Scientist: What is the target, and where does the binder sit on it?

Colleague: It is a maltokinase N-terminal cap domain-containing protein from Micrococcaceae, possibly just one domain of it. The site spans strands, loops and short helical stretches, with both hydrophobic and charged side chains.

Scientist: Here is the target sequence: MTDPAPCPTGAARFDLTPFERWEAVTLDDVHVGFLHRVLEDGVLTTRMGFAPTPAQRAARGGLPERYLAQTQVGFTPDGGGWAWTTHEDSAGAQRVRIDRERAGIDAAVLPSYAEYLILARVAAAGPLAVDRLEEASPLQGGLRVPRVELRPADAGGSDVRVAVVADGVELGAHLVREGAVVASDWGGGTASTPVADRAAATAGLDAHVVTFAGLPIA

The starting design, our first template, is a helical minibinder of 65 residues: MDEDLKKIFRILGGPNYNFILFGAPNMSKEKKKAVIKLFKKYIKEAGLPDEEYERLVKKLEEYIS

This is the structural model for those sequences.
């Protein structure tokens, strides 16, 4: 039996086993939003919505009232790569699509929302450096593909902390326990944790955010 | 949301950057400087006319500081 061919530099293989995950998002330990991740039929849909509280907005001028976004990554049927992404958000007027081959993007480039799918492998197997496609970037012209490092470190017990680093700047980190992401630190006092369902993820949130969380995935 | 902030959110994109922008006031002075430097680089890479770049960078700095 021969060893499998080496993976390309960059993005790892994707396990396309379907799943659904809800997360509660906090800012300064106040529940302000949700993350929703659904992998189904080879498409990862990541939806997020958050609205800082009126008190948080009053404490800082210019803070947005809310932000709603949906990003999809379409994988090749075998899960060995990805073929397309879409992105739409409340800051922009239109939905954008990137077709990987048409755009000339190397298969090793990792769509940023697909990063979630590889965190457990990085925690187990060691550091990874990738060129990471920002799916929203065509809204302002061009494609942005920064170099990102995923840096695991033991965090006590069975926990591994995977830091996300761009140009030497830690953007955030994920805590991985027994193959599962159990917490995410998004930086600046923004964090998320998994919760049981939509109701838990959206309890007490702004009505526009709650409504968005309940829209069907088209 | 301010139209210049909308452009900044779109240019930066991605899960880490949007969350950082919402949490930016709570970062240390040192972290704020590092994040501003990184985000200015990304805004410059968008290839905007000079006057738009300058306007967005000023807005970014005001928002984060």
């Amino acid at each position: 039996m021969t060893d499998p061919a080496p993976c390309p530099t960059g993005a790892a293989r994707f396990d396309l086993t379907p799943f659904e995950r809800w997360e509660a998002v906090t800012l300064d330990d106040v529940h302000v939003g949700f993350l929703h991740r659904v992998l189904e039929d080879g498409v990862l849909t990541t939806r997020m919505g958050f609205a800082p509280t009126p008190a948080q907005r009053a404490a800082r001028g210019g803070l947005p009232e809310r932000y709603l976004a949906q990003t999809q990554v379409g994988f090749t049927p075998d899960g060995g790569g990805w073929a397309w992404t879409t992105h739409e958000d409340s800051a922009g007027a239109q939905r954008v699509r990137i077709d990987r081959e048409r755009a000339g993007i190397d298969a090793a480039v990792l769509p940023s929302y697909a990063e979630y799918l590889i965190l457990a492998r990085v925690a187990a197997a060691g550091p990874l450096a990738v060129d990471r496609l920002e799916e929203a970037s065509p809204l302002q012209g061009g494609l942005r593909v920064p170099r990102v490092e995923l840096r695991p470190a033991d965090a006590g017990g069975s926990d591994v902390r995977v830091a996300v680093v761009a140009d030497g700047v830690e953007l955030g980190a994920h805590l991985v326990r027994e193959g599962a992401v159990v917490a995410s630190d998004w930086g600046g006092g923004t964090a998320s944790t998994p919760v049981a369902d939509r109701a838990a993820a959206t309890a007490g949130l702004d009505a526009h955010v709650v409504t968005f969380a309940g829209l069907p995935i088209a | 949301m301010d139209e210049d902030l909308k452009k900044i959110f779109r240019i930066l994109g991605g899960p880490n950057y949007n969350f950082i922008l919402f949490g930016a006031p709570n970062m240390s002075k040192e972290k704020k400087k590092a994040v501003i430097k990184l985000f200015k680089k990304y805004i410059k890479e968008a290839g905007l006319p000079d006057e738009e770049y300058e306007r967005l960078v000023k807005k970014l700095e005001e928002y984060i500081s």

Colleague: All structures and binding outcomes here come from computation, not measurement. Each design is compared with the template, meaning the best design so far, and substitutions are always in the binder.

Scientist: What does L12E, at the end of helix 1, do?

Colleague: It makes a poorer predicted binder. The backbone of L12 hydrogen-bonds to target R144, whereas E12 only grazes target R144 and E134. No salt bridge forms, and the nearby E134 may repel the new charge.

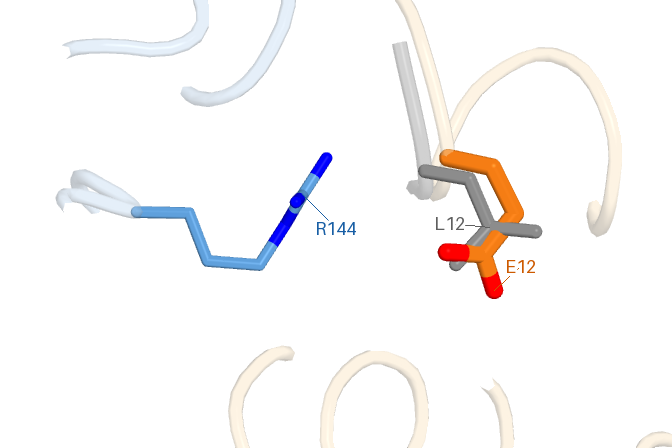
L12E beside target R144, with the old side chain gray, the new one orange and target residues blue. Only one of the repeated predictions is pictured each time, with dashes for its possible hydrogen bonds; a bond that most other predictions lack is treated as absent in the text.

Scientist: And Y17G/I20V/Y42M/Y63F?

Colleague: That design comes out behind in the prediction. Glycine loses Y17's hydrogen bond to target E134 and its packing against E134 and L171, while M42 hardly reaches target R144 and P146. V20 still touches target L171. F63 trades a backbone hydrogen bond to target R60 for packing against G62 and L63. The blame can't be assigned to one substitution.

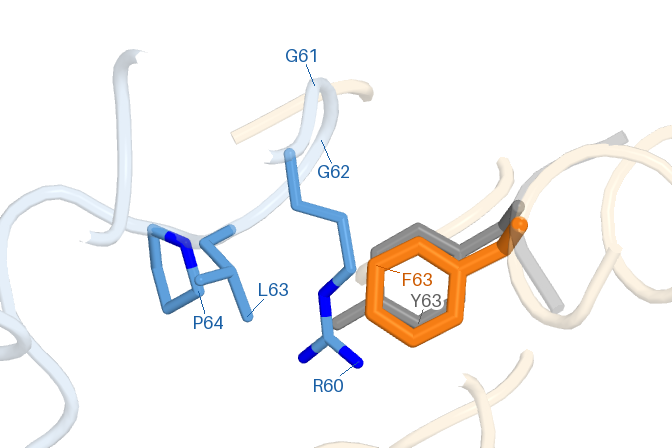
Y63F beside the target loop from R60 to P64.

Scientist: How about G14S/Y17F/N18D/L38K?

Colleague: It is far less likely to bind, by the model. The binder can't be placed reliably, so its new contacts are unknown. In the template, Y17 and N18 hydrogen-bond to target E134 and Y67 respectively, and L38 rests against target D167 and V169. Disturbing these together may be too much.

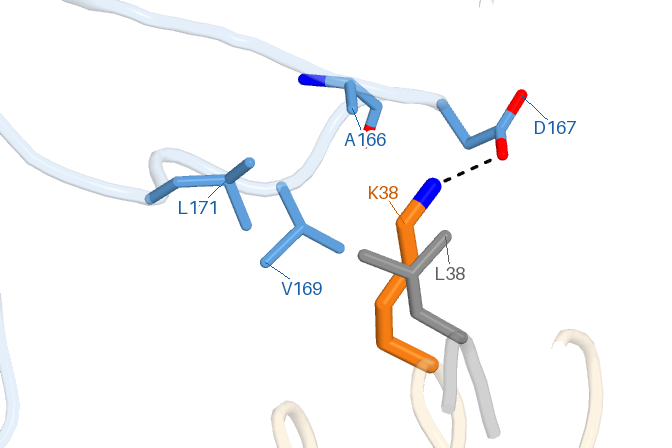
L38K with target A166, D167, V169 and L171.

Scientist: What happens with I11G/N16D/Y42N/Y63Q?

Colleague: It falls far behind in the prediction, again without a trustworthy placement. It removes the I11 side chain that lies against target Q140, and the Y42 ring that meets target R144 and P146. It also puts a charge at binder position 16, beside the target's hydrophobic L171 and W186. Any of these could contribute.

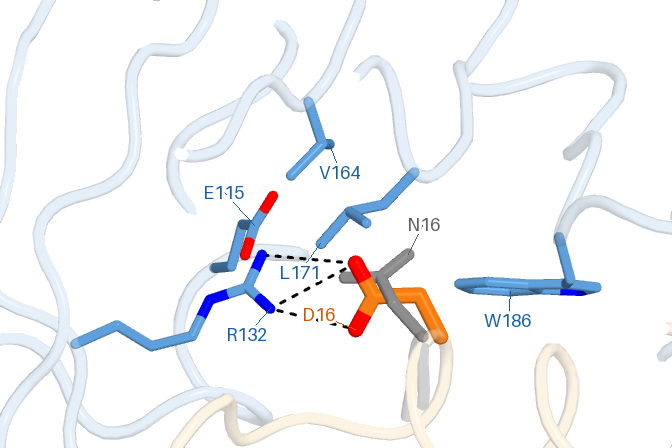
N16D with target E115, R132, V164, L171 and W186.

Scientist: What about F19R, in helix 2?

Colleague: It is expected to reduce affinity. F19 nestles among target L35, F50, W186 and T190. Arginine still reaches target M48, F50 and W186, but its charge probably suits this greasy patch poorly. Binder N16 also exchanges its hydrogen bond to target R132 for one to S112.

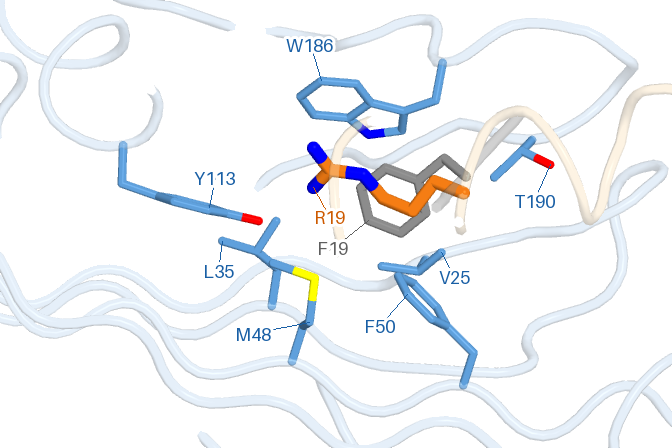
F19R among target L35, M48, F50, W186 and T190.

Scientist: And L38I, in helix 3?

Colleague: The design is a poorer predicted binder. Both side chains touch target D167 and V169, so the local contacts don't explain it. Elsewhere, binder N16 loses contact with target L171, which could reflect a shift in fit.

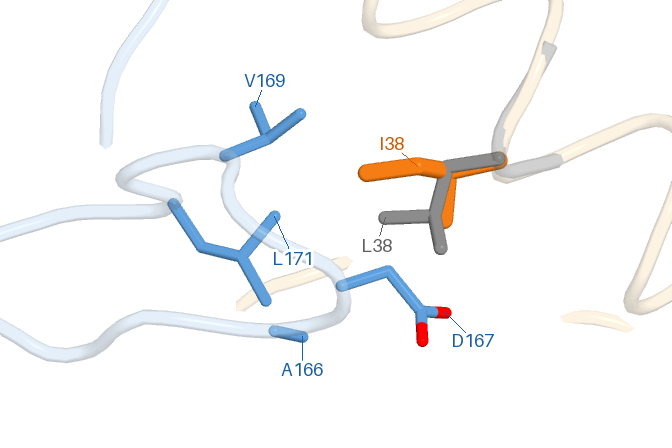
L38I with target A166, D167, V169 and L171.

Scientist: How does Y42E, in the same helix, fare?

Colleague: It comes out about level in the prediction, so the starting design remains the template. Tyrosine lies against target R144 and P146, while glutamate keeps the R144 contact and adds a salt bridge to it. The charge pair may compensate for the missing ring.

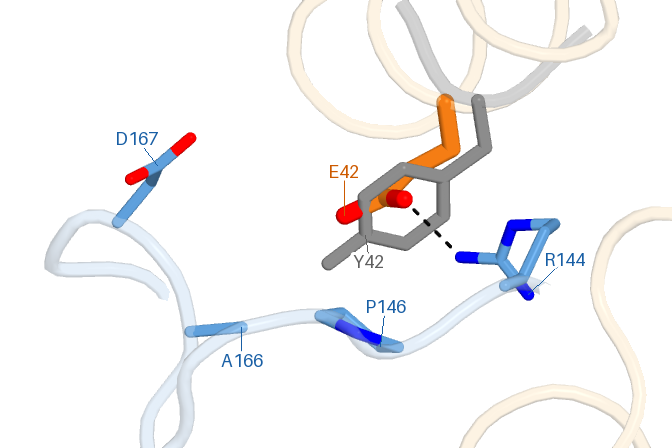
Y42E with target R144, P146, A166 and D167.

Scientist: What does P15M, at the start of helix 2, do?

Colleague: It gives a better predicted binder and becomes the template. Proline touches only target Y113. Methionine reaches target L35, M48 and W186 as well, and its backbone hydrogen-bonds to Y113. The long, flexible side chain seems to fill hydrophobic space that proline leaves empty, and replacing proline also frees a backbone NH.

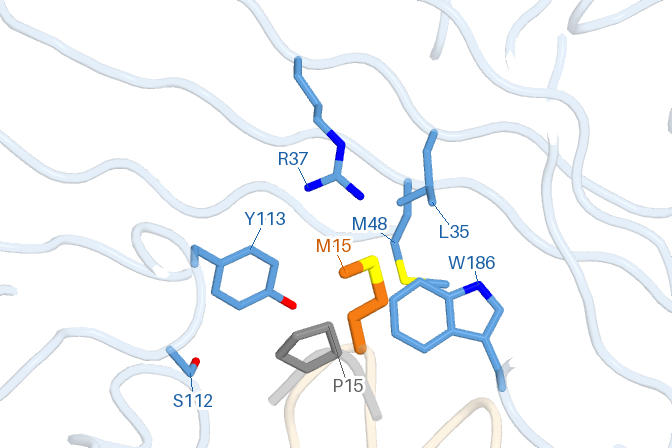
P15M among target L35, M48, Y113 and W186.

Scientist: And I20L, further along that helix?

Colleague: It is expected to enhance affinity, and it joins P15M in the template. Either residue contacts target L171, but binder N16 now regains the L171 contact it loses with P15M. Leucine branches further from the backbone and generally suits helices better, which may improve the fit.

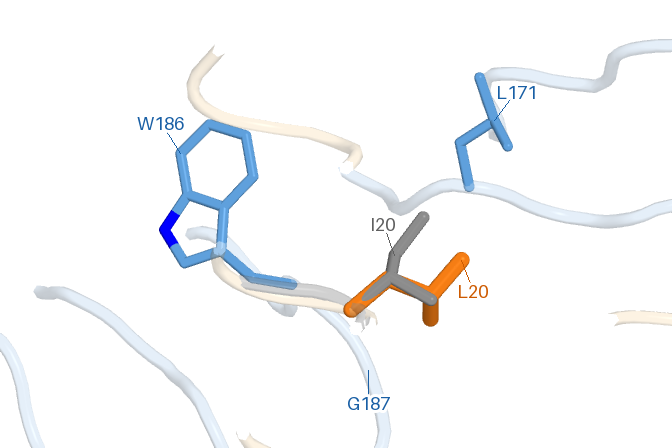
I20L with target L171, W186 and G187.

Scientist: What about Y63W, in helix 4?

Colleague: It is about as likely to bind, by the model, so the template stays. Y63 here touches target L63, and the larger tryptophan spreads over target R60 and G62 too. Binder N26 loses a hydrogen bond to that R60, however. More contact with this loop brings no clear predicted gain.

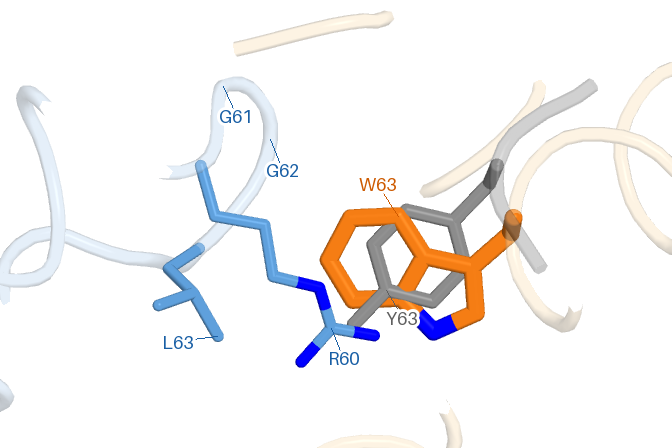
Y63W beside target R60, G61, G62 and L63.

Scientist: How does R10H/G14S/N18F/Y63W do?

Colleague: It comes out ahead in the prediction, and all four substitutions enter the template. H10 hydrogen-bonds to target D89 and touches L139, where R10 bonds to the backbone of target A91. S14 adds a hydrogen bond to target E134, which glycine only skims. F18 gives up asparagine's hydrogen bond to target Y67 but packs against M48, F50 and Y67, plausibly extending the hydrophobic interface. W63 covers the same target loop as before. Since Y63W alone changes little, the others probably matter, but their shares can't be separated.

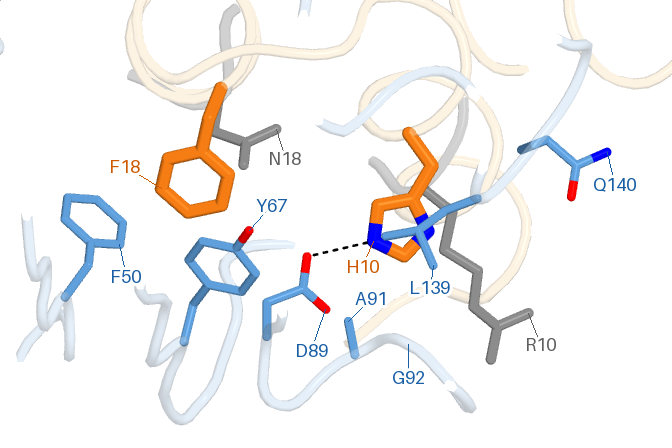
R10H and N18F with target F50, Y67, D89, A91 and L139.

Scientist: What does E45Y, in helix 3, do?

Colleague: It makes a much poorer predicted binder. E45 only brushes target R144, and tyrosine finds no lasting partner. Binder K6, H10 and I11 lose their packing against target A91, L139 and Q140 respectively. Glutamate might help position the binder through longer-range attraction, but its direct contacts don't explain so large a drop.

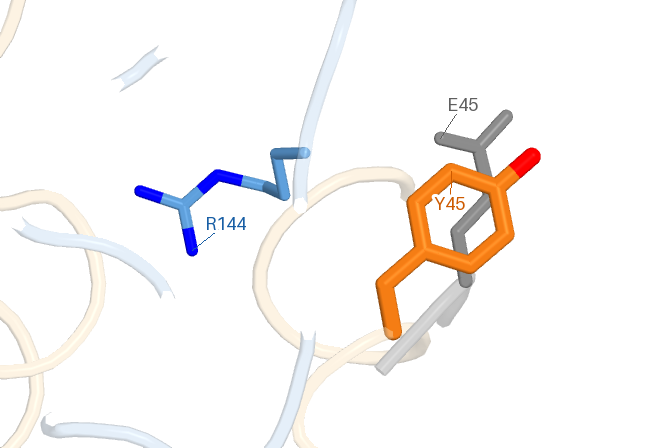
E45Y beside target R144.

Scientist: And F19N?

Colleague: That is expected to reduce affinity sharply. In this template F19 sits among target V25, M48, F50, W186 and T190. The small, polar asparagine leaves them, instead touching target G187 and hydrogen-bonding to the L171 backbone. Binder L12 and G13 lose their backbone bonds to the target too. Together with F19R, this suggests the position needs hydrophobic bulk.

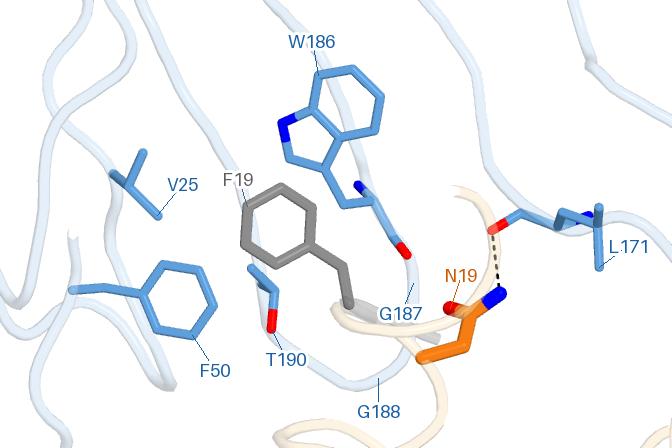
F19N with target V25, F50, L171, W186, G187 and T190.

Scientist: What happens with M1E/F9I/L20S/L38Q?

Colleague: It lands far behind in the prediction. E1 sits near the like charge of target E65, while I9 keeps the contact with target Y67. S20 and Q38 hydrogen-bond to the target backbone at L171 and A166 respectively, but give up much of the leucines' packing. Those bonds may be a poor exchange, though the effects are entangled.

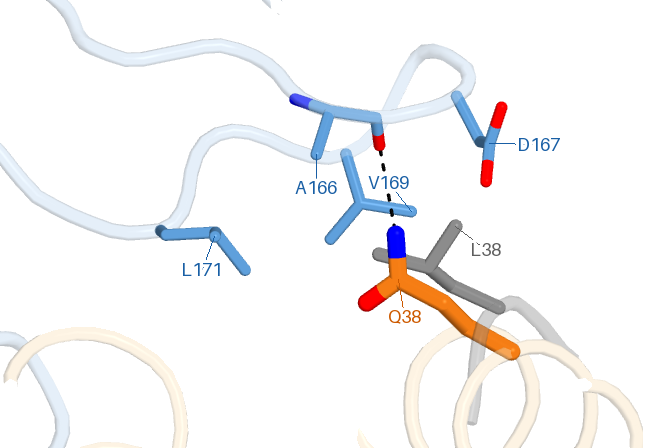
L38Q with target A166, D167, V169 and L171.

Scientist: And M1E by itself, at the N-terminus?

Colleague: It is less likely to bind, by the model. Methionine rests on target P64, glutamate holds no stable contact, and binder G13 loses its backbone bond to target E135. The drop is smaller than in the combined design, so the other substitutions there probably add to the harm.

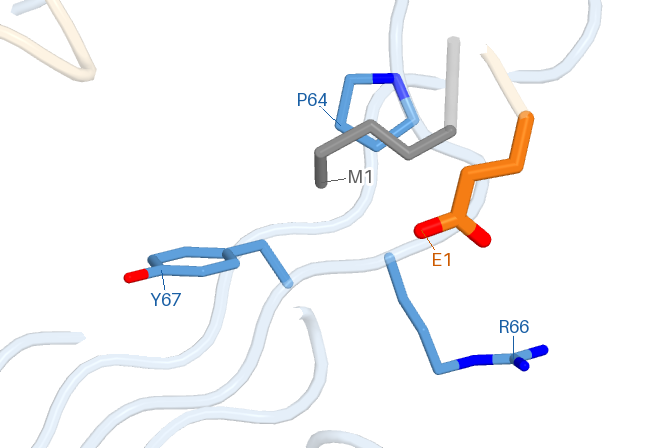
M1E with target P64, R66 and Y67.

Scientist: What about M1Y?

Colleague: It is expected to leave affinity about unchanged, so the template keeps methionine. Tyrosine retains the contact with target P64 and adds Y67 and A91. An uncharged side chain that covers P64 seems sufficient.

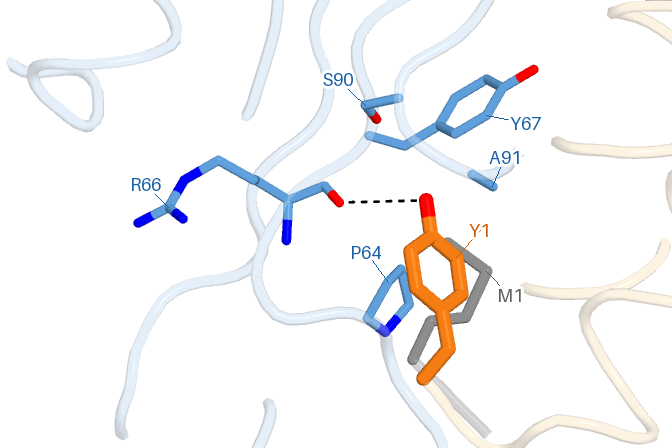
M1Y with target P64, R66, Y67, S90 and A91.

Scientist: How does G13K, in the loop after helix 1, fare?

Colleague: It is a poorer predicted binder. G13 makes backbone-to-backbone hydrogen bonds with target E135 and A136. Lysine loses them and forms a salt bridge with target D89, while binder H10 loses its own bond to D89. Glycine's small size and flexibility probably let the two backbones meet.

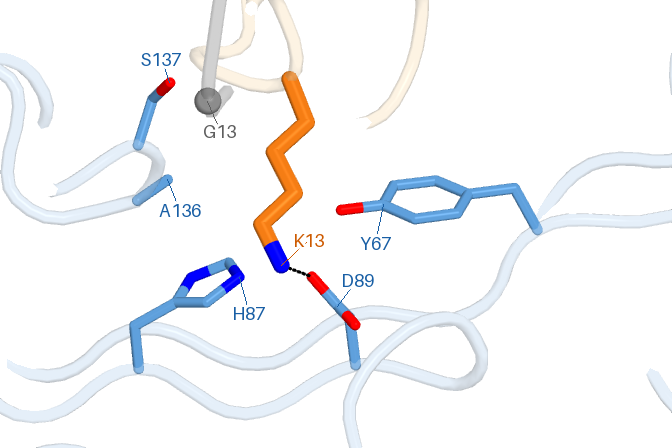
G13K, with the old binder laid onto the new pose, near target D89, A136 and S137.

Scientist: And I11M/L12M/M15S/N26R?

Colleague: It is much less likely to bind, by the model. M11 and M12 scarcely reach the target, and their backbone bonds to target R144 are gone. S15 hydrogen-bonds to target E134 but abandons methionine's hydrophobic contacts. R26 turns a hydrogen bond with target D28 into a salt bridge, which apparently can't offset the combined losses.

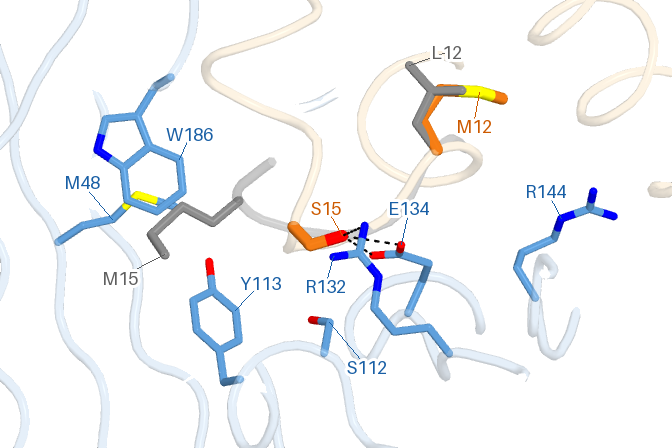
M15S and L12M with target M48, Y113, E134, R144 and W186.

Scientist: Which design is best overall?

Colleague: The one carrying R10H/G14S/P15M/N18F/I20L/Y63W. It is a far better predicted binder than the start, with a confidently modelled interface. Its sequence is: MDEDLKKIFHILGSMNYFFLLFGAPNMSKEKKKAVIKLFKKYIKEAGLPDEEYERLVKKLEEWIS

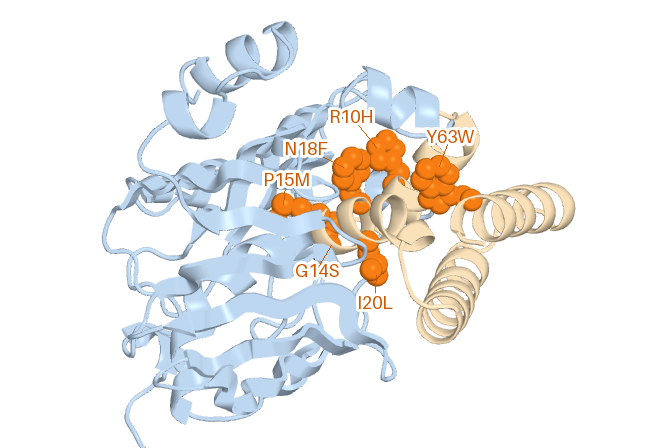
The whole final complex, with the target pale blue, the binder pale orange and side chains that differ from the start as orange spheres.

Scientist: So what does this target want from a binder?

Colleague: The predictions favor large hydrophobic side chains on helix 2. Binder M15 and F19 fill the patch around target M48 and W186, and L20 meets target L171. Single substitutions support all three, while F18 is supported only as part of a group.

Around that core, the favored design places hydrogen bonds: binder H10 to target D89, S14 and Y17 to target E134, and N16 to target R132. The backbone of binder I11 and L12 holds target R144, and glycine at 13 pairs with the target backbone at E135 and A136. In helix 3, the predictions prefer leucine at 38 and glutamate at 45. There is more freedom at binder 1, which accepts methionine or tyrosine, at 42, which accepts tyrosine or glutamate, and at 63, which accepts tyrosine or tryptophan.

They argue against charged or small polar residues at binder 19, glutamate at 1 or 12, and giving up hydrophobic packing or backbone pairing for a new hydrogen bond or salt bridge.